# A nanobody against a Clostridium IrrE N-terminal-like domain

A phenylalanine on a beta strand marked the site, flanked by other hydrophobic side chains and a few positive charges. It belonged to our target, an IrrE N-terminal-like domain-containing protein from Clostridium, and the binder was a 118-residue nanobody. Every structure and binding effect here was computed, and none was measured.

The target: MNCSNISKCANNLIKTYETNNPFKVAEYLGIDLRYKKLQNLKGFYTYILRNRYIVINDNIDEISARVVCAHEIGHDRFHRGLGINMFQDKLCVSLKTSTPEIQANYFAAEFLISDNNFFELASEKCTYDQIASLLGVHTELAMIKAQILNSRGYKLNVPFVPQANFLGKI

The starting nanobody: EVQLVESGGGLVQPGRSLTLSCAASGFAVSRDIMGWYRQAPGKQRELVAAIKGSDIAYADSVKGRFTISRDNAKNSIYLQMNSLRPEDTALYYCARMHLGDDDAEIVWGQGTQVTVSS

The two are predicted to dock like this:
């Protein structure tokens, strides 16, 4: 699956359901969305025995819950055949090597961050931390959005996203 | 406390059979979704077979050749693998998916290697 197909899918869902609220879109897609205690995961997606579930850790902050939910919708659209897909603690910014987790992060960035909102804040000289705070996402996801825009011909300065566990070890 | 221990892997010739076993402790295999997954080098872990109650599912690549079963008295699940092919070579994991009222948990075993070599 190439990056433009992921962008088209995210945009079509937003257009079809008239929202980028991932919790509402998961419900509209017929996915069983649940909040449960999880020990070592932020969330997971599973398609098993004809059931589609998104399970979100009930002990994470609202920003993380939004990003996890959007990430798991990406797995529902592109990776059902894997059976169980789990949100990893790290975000990868390399768009040249696509794994299911990179593709789900790409989906989450396109789904949660509109081009227009990103450019308005960048034109105000906001840092990535400020853009992320104002848009209710992680700084790493804002950097991923900028990389996506650069793949379309823009010249945004994007620092490398660390591979370290930015959400911490639990 | 919750543990899954796989056994039965090995080196076999194409066309032969193997039976994998997964002994569970700390929960009843009858109550949860249990499954077999496999991961070949350089590939993502993929579902092979799953069971909950009387419901069973198989990956298309193994239908008709593999059979999952459960023995509640031994608290174990099994994977009967017939007509093995080189592409079945992988590390095979037993997995438990628990979706409780208050919690959810995914537990994996350590895996057992199956190598099918001509």

With each chain numbered sequentially, rather than by an antibody scheme, that phenylalanine was target F44. The binder's CDR3 lay against it and ran alongside target K36 and K37, while CDR1 and CDR2 met target I48 and L49. Each mutant was built on the running best and compared with it, and only improvements were carried forward.

## The patch around target I48 and L49

The first mutant combined I to R at position 33 with G to Y at position 100, and predicted binding weakened. Binder I33, in CDR1, had rested on target I48 and L49, and G100, in CDR3, had hydrogen-bonded through its backbone to target K36. The mutant could not be placed reliably, so either the new charge or the new bulk could have been responsible.

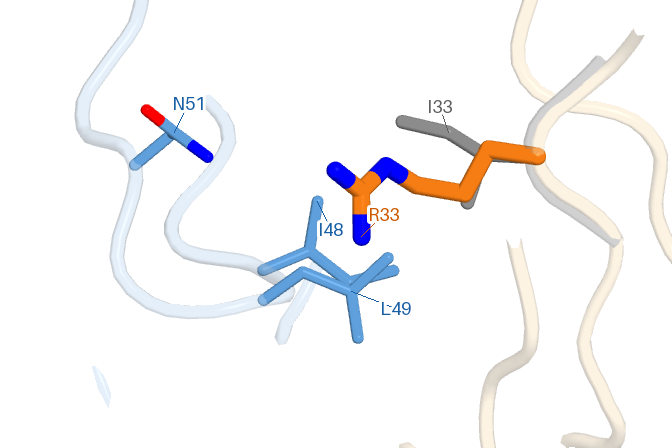
I to R at position 33, overlaid on the earlier pose, with the old side chain gray, the new one orange, and target I48, L49 and N51 blue. These views use one predicted model apiece and draw its polar contacts as dashes; the discussion ignores those that don't recur across predictions.

The mutant with A to I at position 50 and I to V at position 56, both in CDR2, was predicted to bind worse. Binder A50 had sat against target I48 and L49, whereas I56 had only grazed L49. No dependable pose emerged, but isoleucine may have been too big for alanine's space.

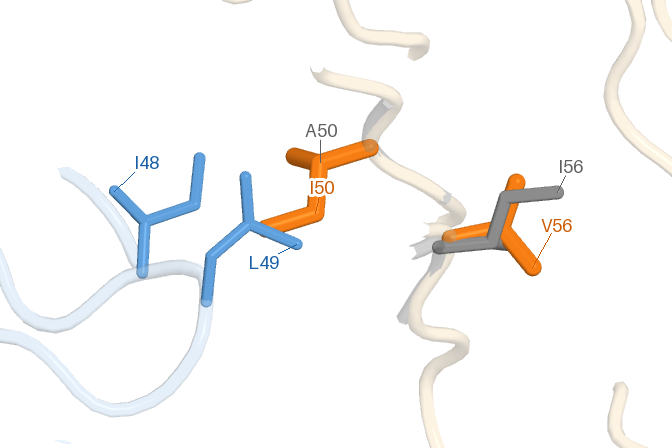
A to I at position 50 and I to V at position 56, overlaid on the earlier pose beside target I48 and L49.

## The strand bearing target F44 and T46

I to Y at position 56 with M to I at position 97 was classed as neutral for predicted affinity. Tyrosine still only brushed target L49. In CDR3, M97 had touched target T46 and I48, and isoleucine met target I84 instead, apparently an even trade.

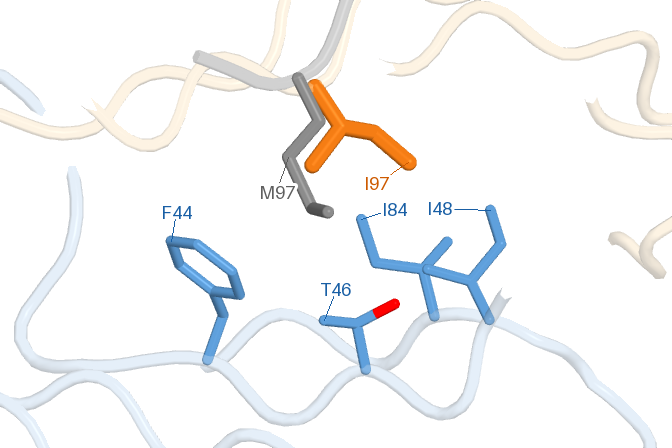
M to I at position 97, with target F44, T46, I48 and I84.

M to L at position 97 in the binder strengthened predicted binding, and this became the running best. Leucine exchanged methionine's contacts with target T46 and I48 for one with F44. It is less flexible than methionine and branches farther from the backbone than isoleucine, which may have suited that aromatic ring.

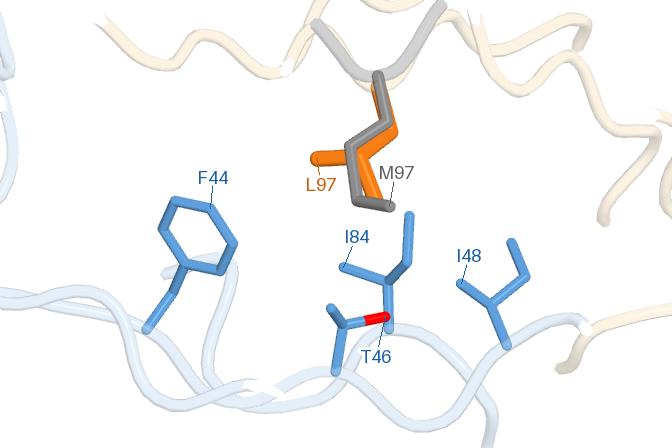
M to L at position 97, with target F44, T46, I48 and I84.

## Target R50 and K36

For D to F at position 55, the computed call was weaker binding than the running best. This CDR2 aspartate had formed a salt bridge with target R50. The mutant's placement was uncertain, but phenylalanine has no charge to offer an arginine, a likely reason for the loss.

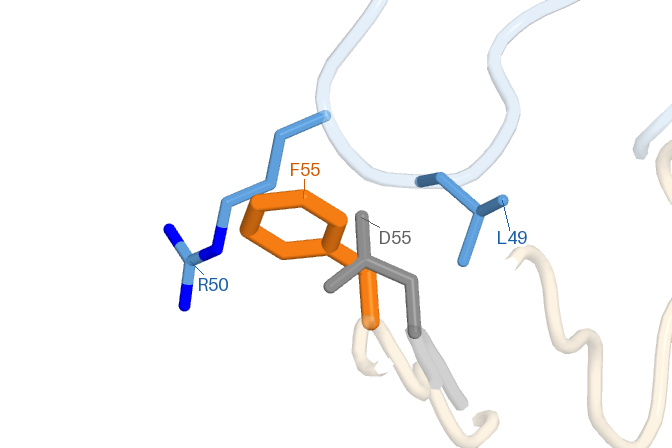
D to F at position 55, with target L49 and R50.

The mutant carrying G to D at position 100 and D to W at position 101 was predicted to bind far worse. Both original residues had bonded to target K36 through their backbones, and no convincing pose remained. Glycine allows backbone angles that other residues resist, so the loop may have changed shape, though tryptophan's bulk could also have contributed.

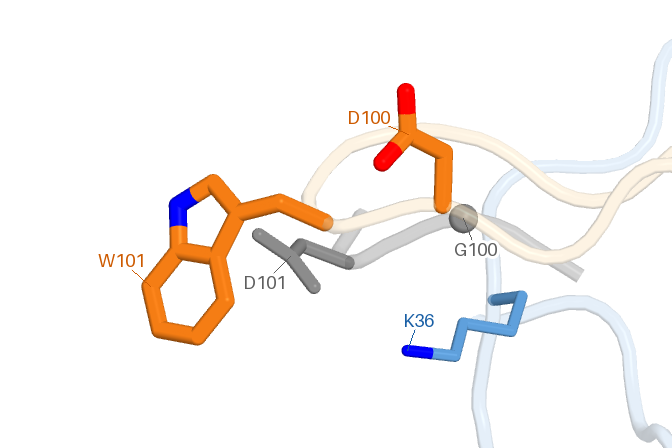
G to D at position 100 and D to W at position 101, overlaid on the earlier pose near target K36.

## The hydrophobic face from target Y53 to I84

I to F at position 33, L to I at position 99 and D to E at position 102 together enhanced predicted affinity, and all were carried forward. Binder F33 kept target I48 and L49 and also reached Y53, while binder L97 gained target T46. Position 99 still met target Y53, and position 102 kept its backbone bond to target K37. Broader packing may have helped, but no single mutation could take the credit.

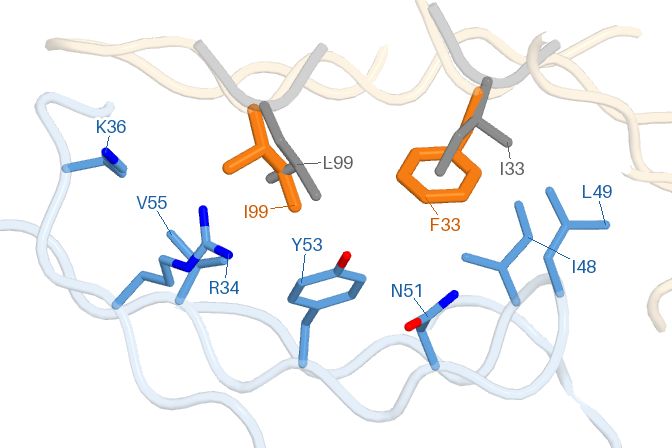
I to F at position 33 and L to I at position 99, with target residues including I48, L49 and Y53.

I to S at position 106 in the binder greatly weakened predicted binding. This CDR3 isoleucine had nestled among target F44, I84 and M86. The mutant had no trustworthy pose, and a small, polar serine probably could not fill that oily space.

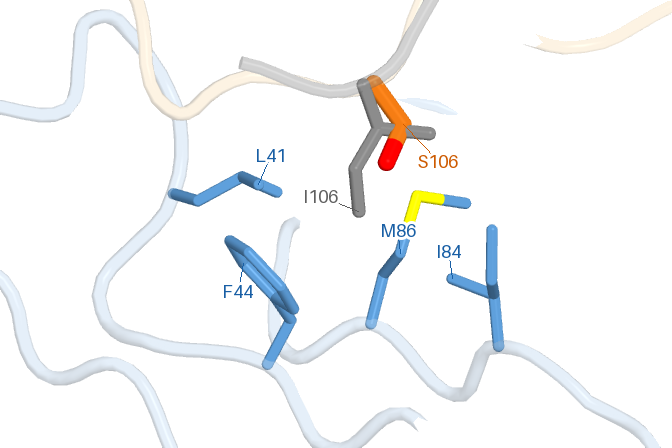
I to S at position 106, overlaid on the earlier pose among target L41, F44, I84 and M86.

## The target loop at L49 and R50

With F to I at position 33 and A to E at position 57, computed binding improved, giving a new running best. Position 33 gave up target Y53 but held I48 and L49. In CDR2, A57 had scarcely reached target L49, whereas glutamate lay against it and hydrogen-bonded to its backbone. Binder D55 also regained its salt bridge to target R50, and framework L47 met target I48. A better-seated CDR2 was a plausible cause, although neither mutation was tested alone.

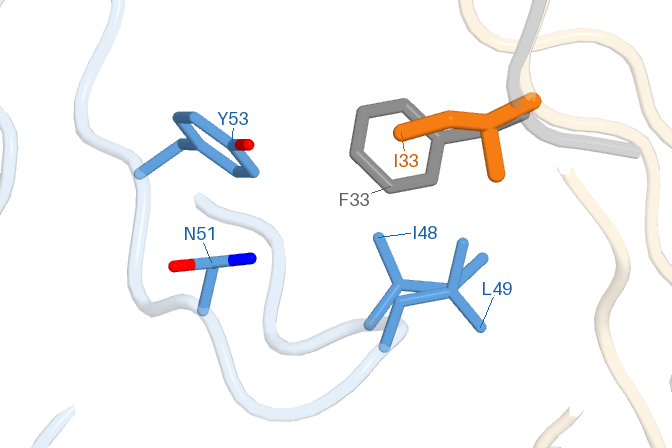
F to I at position 33, with target I48, L49, N51 and Y53.

The mutant with I to V at position 56 and D to Q at position 101 was predicted to bind about as well. Binder Q101 kept the backbone bond to target K36, and V56 gained one to target R50. New contacts also appeared with target Y53, G81 and G83, so the contacts did not explain the lack of gain.

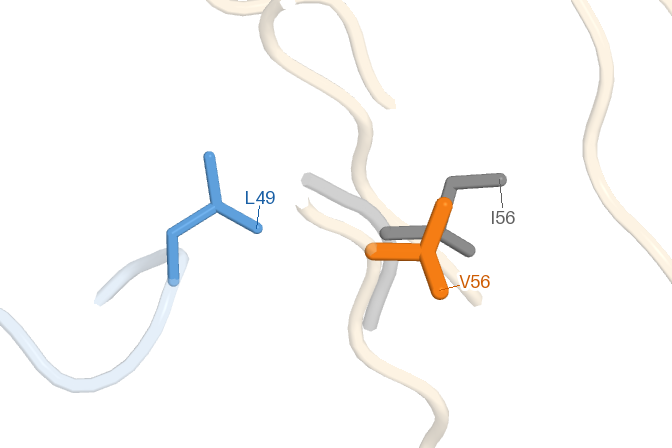
I to V at position 56, beside target L49.

## CDR3 along target K36 and K37

A to R at position 104 was classed as sharply reducing predicted affinity. The alanine had tucked against target K36 and F44 while its backbone paired with that of K37. No reliable pose was found, and arginine was probably too long for such close quarters.

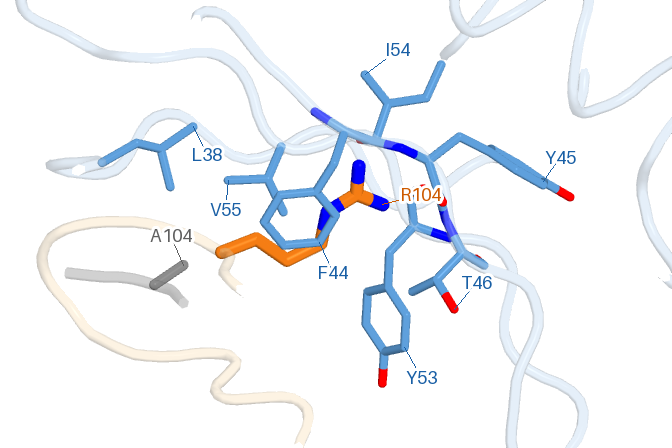
A to R at position 104, overlaid on the earlier pose, with target residues including L38, F44 and V55.

D to E at position 101 in the binder left predicted binding essentially as it was. The hydrogen bond to target K36 persisted, and because it came from the binder's backbone, a slightly longer acid presumably mattered little.

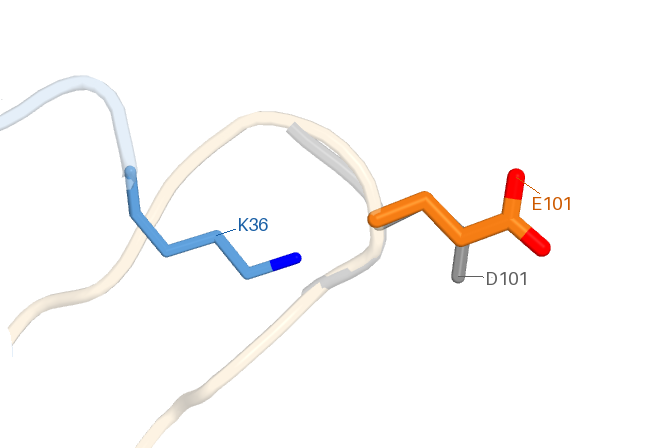
D to E at position 101, beside target K36.

## CDR2 and CDR3 across the site

For E to D at position 57 with D to L at position 103, the computed call was little change. Binder D57 lost the bond to the backbone of target L49 but gained a salt bridge with R50, perhaps in compensation. Position 103 leaned on target K37 with either side chain.

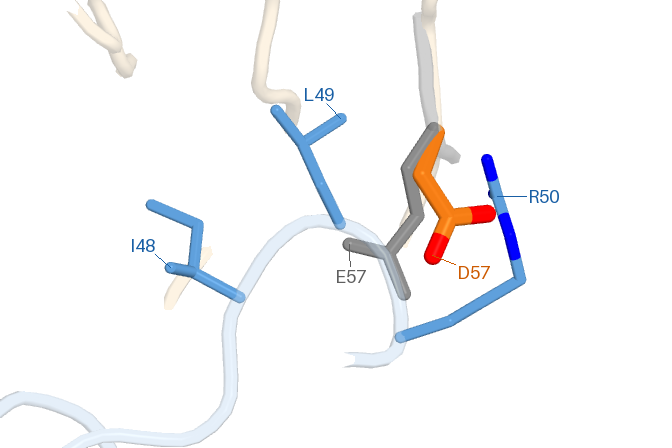
E to D at position 57, with target I48, L49 and R50.

The mutant combining E to V at position 57, I to V at position 99 and E to D at position 102 was predicted to bind far worse. Binder V57 still touched target L49 but lost the hydrogen bond, and binder I33 and A50 both lost their packing against that leucine. Positions 99 and 102 kept their partners. A looser hold on target L49 may have outweighed new contacts with target N51 and M86.

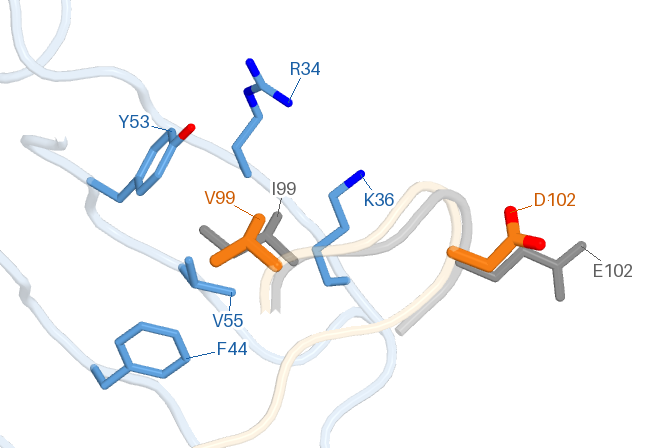
I to V at position 99 and E to D at position 102, with target residues including R34, K36 and Y53.

A to G at position 50 with L to W at position 97 was classed as strongly reducing predicted affinity. Without its methyl group, position 50 lost target I48 and hardly reached L49. Tryptophan met target T46, I48 and I84 but left F44, and binder D55 lost its salt bridge. Either the gap or the large ring could have unsettled the fit.

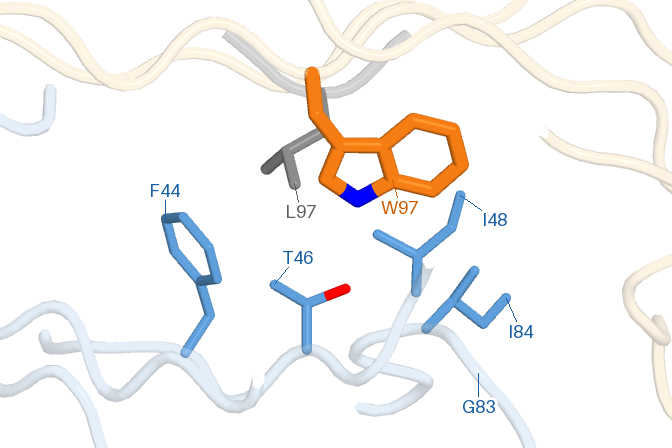
L to W at position 97, with target F44, T46, I48, G83 and I84.

A to Y at position 50, E to V at position 57 and I to V at position 99 in the binder greatly weakened predicted binding. The original residues had covered target I48, L49 and Y53, and the mutant could not be placed with confidence. Tyrosine may have crowded the patch, and valine's side chain could not replace glutamate's hydrogen bond.

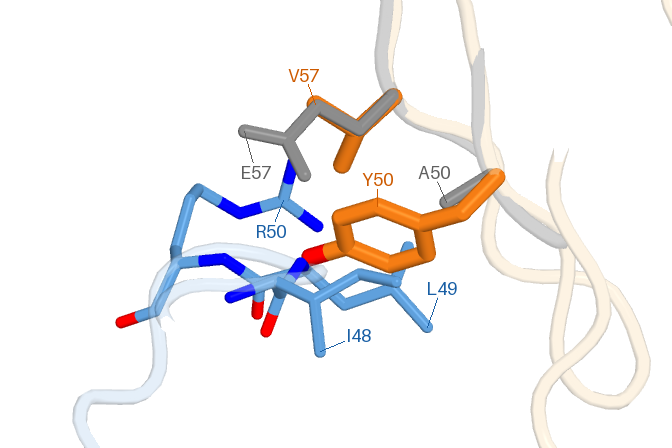
A to Y at position 50 and E to V at position 57, overlaid on the earlier pose beside target I48, L49 and R50.

For D to I at position 55 with G to A at position 100, the computed call was much weaker binding. Isoleucine forfeited the salt bridge with target R50 and only skimmed L49, while alanine kept the backbone bond to target K36. The missing charge was the more visible explanation, though strain from replacing glycine remained possible.

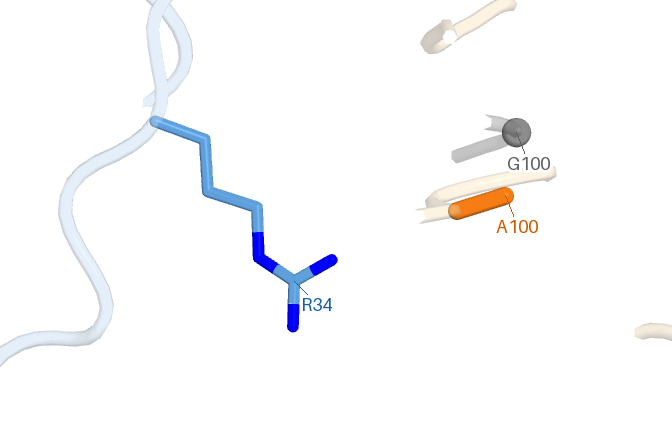
G to A at position 100, with target R34.

## The whole interface

The best design overall: EVQLVESGGGLVQPGRSLTLSCAASGFAVSRDIMGWYRQAPGKQRELVAAIKGSDIEYADSVKGRFTISRDNAKNSIYLQMNSLRPEDTALYYCARLHIGDEDAEIVWGQGTQVTVSS

It carried A to E at position 57, M to L at position 97, L to I at position 99 and D to E at position 102, with position 33 back at isoleucine. It was predicted to bind far better than the start, and confidence in its modelled interface was moderate.

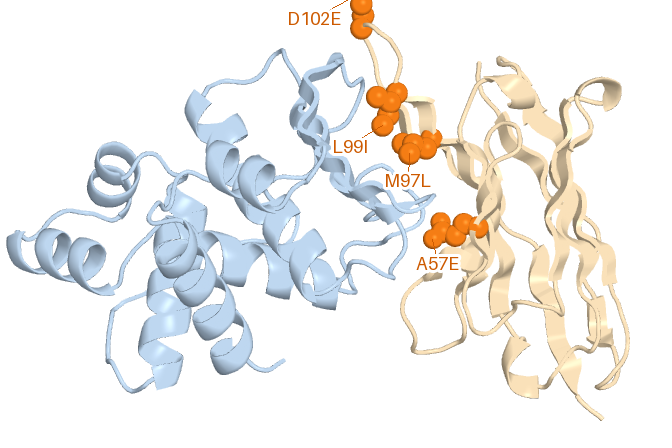
The final complex, with the target pale blue, the binder pale orange and the side chains that differ from the start as orange spheres.

So what did this target want? Around target F44, the predictions favored well-fitted hydrophobic side chains: leucine at binder position 97, a small alanine at 104 and isoleucine at 106. Binder I33 and A50 covered target I48 and L49, and binder I99 met target Y53. Beside target L49 and R50, the predictions favored aspartate at binder position 55 and, less certainly, an acid at 57.

Along target K36 and K37, the hydrogen bonds came from the CDR3 backbone, and binder positions 101 and 103 tolerated some change, as did 56 in CDR2. The predictions argued against removing the charge at 55, putting a long, charged residue at 104 or putting a small, polar one at 106. On the weaker evidence of combined mutations, they also favored keeping alanine at 50 and glycine at 100.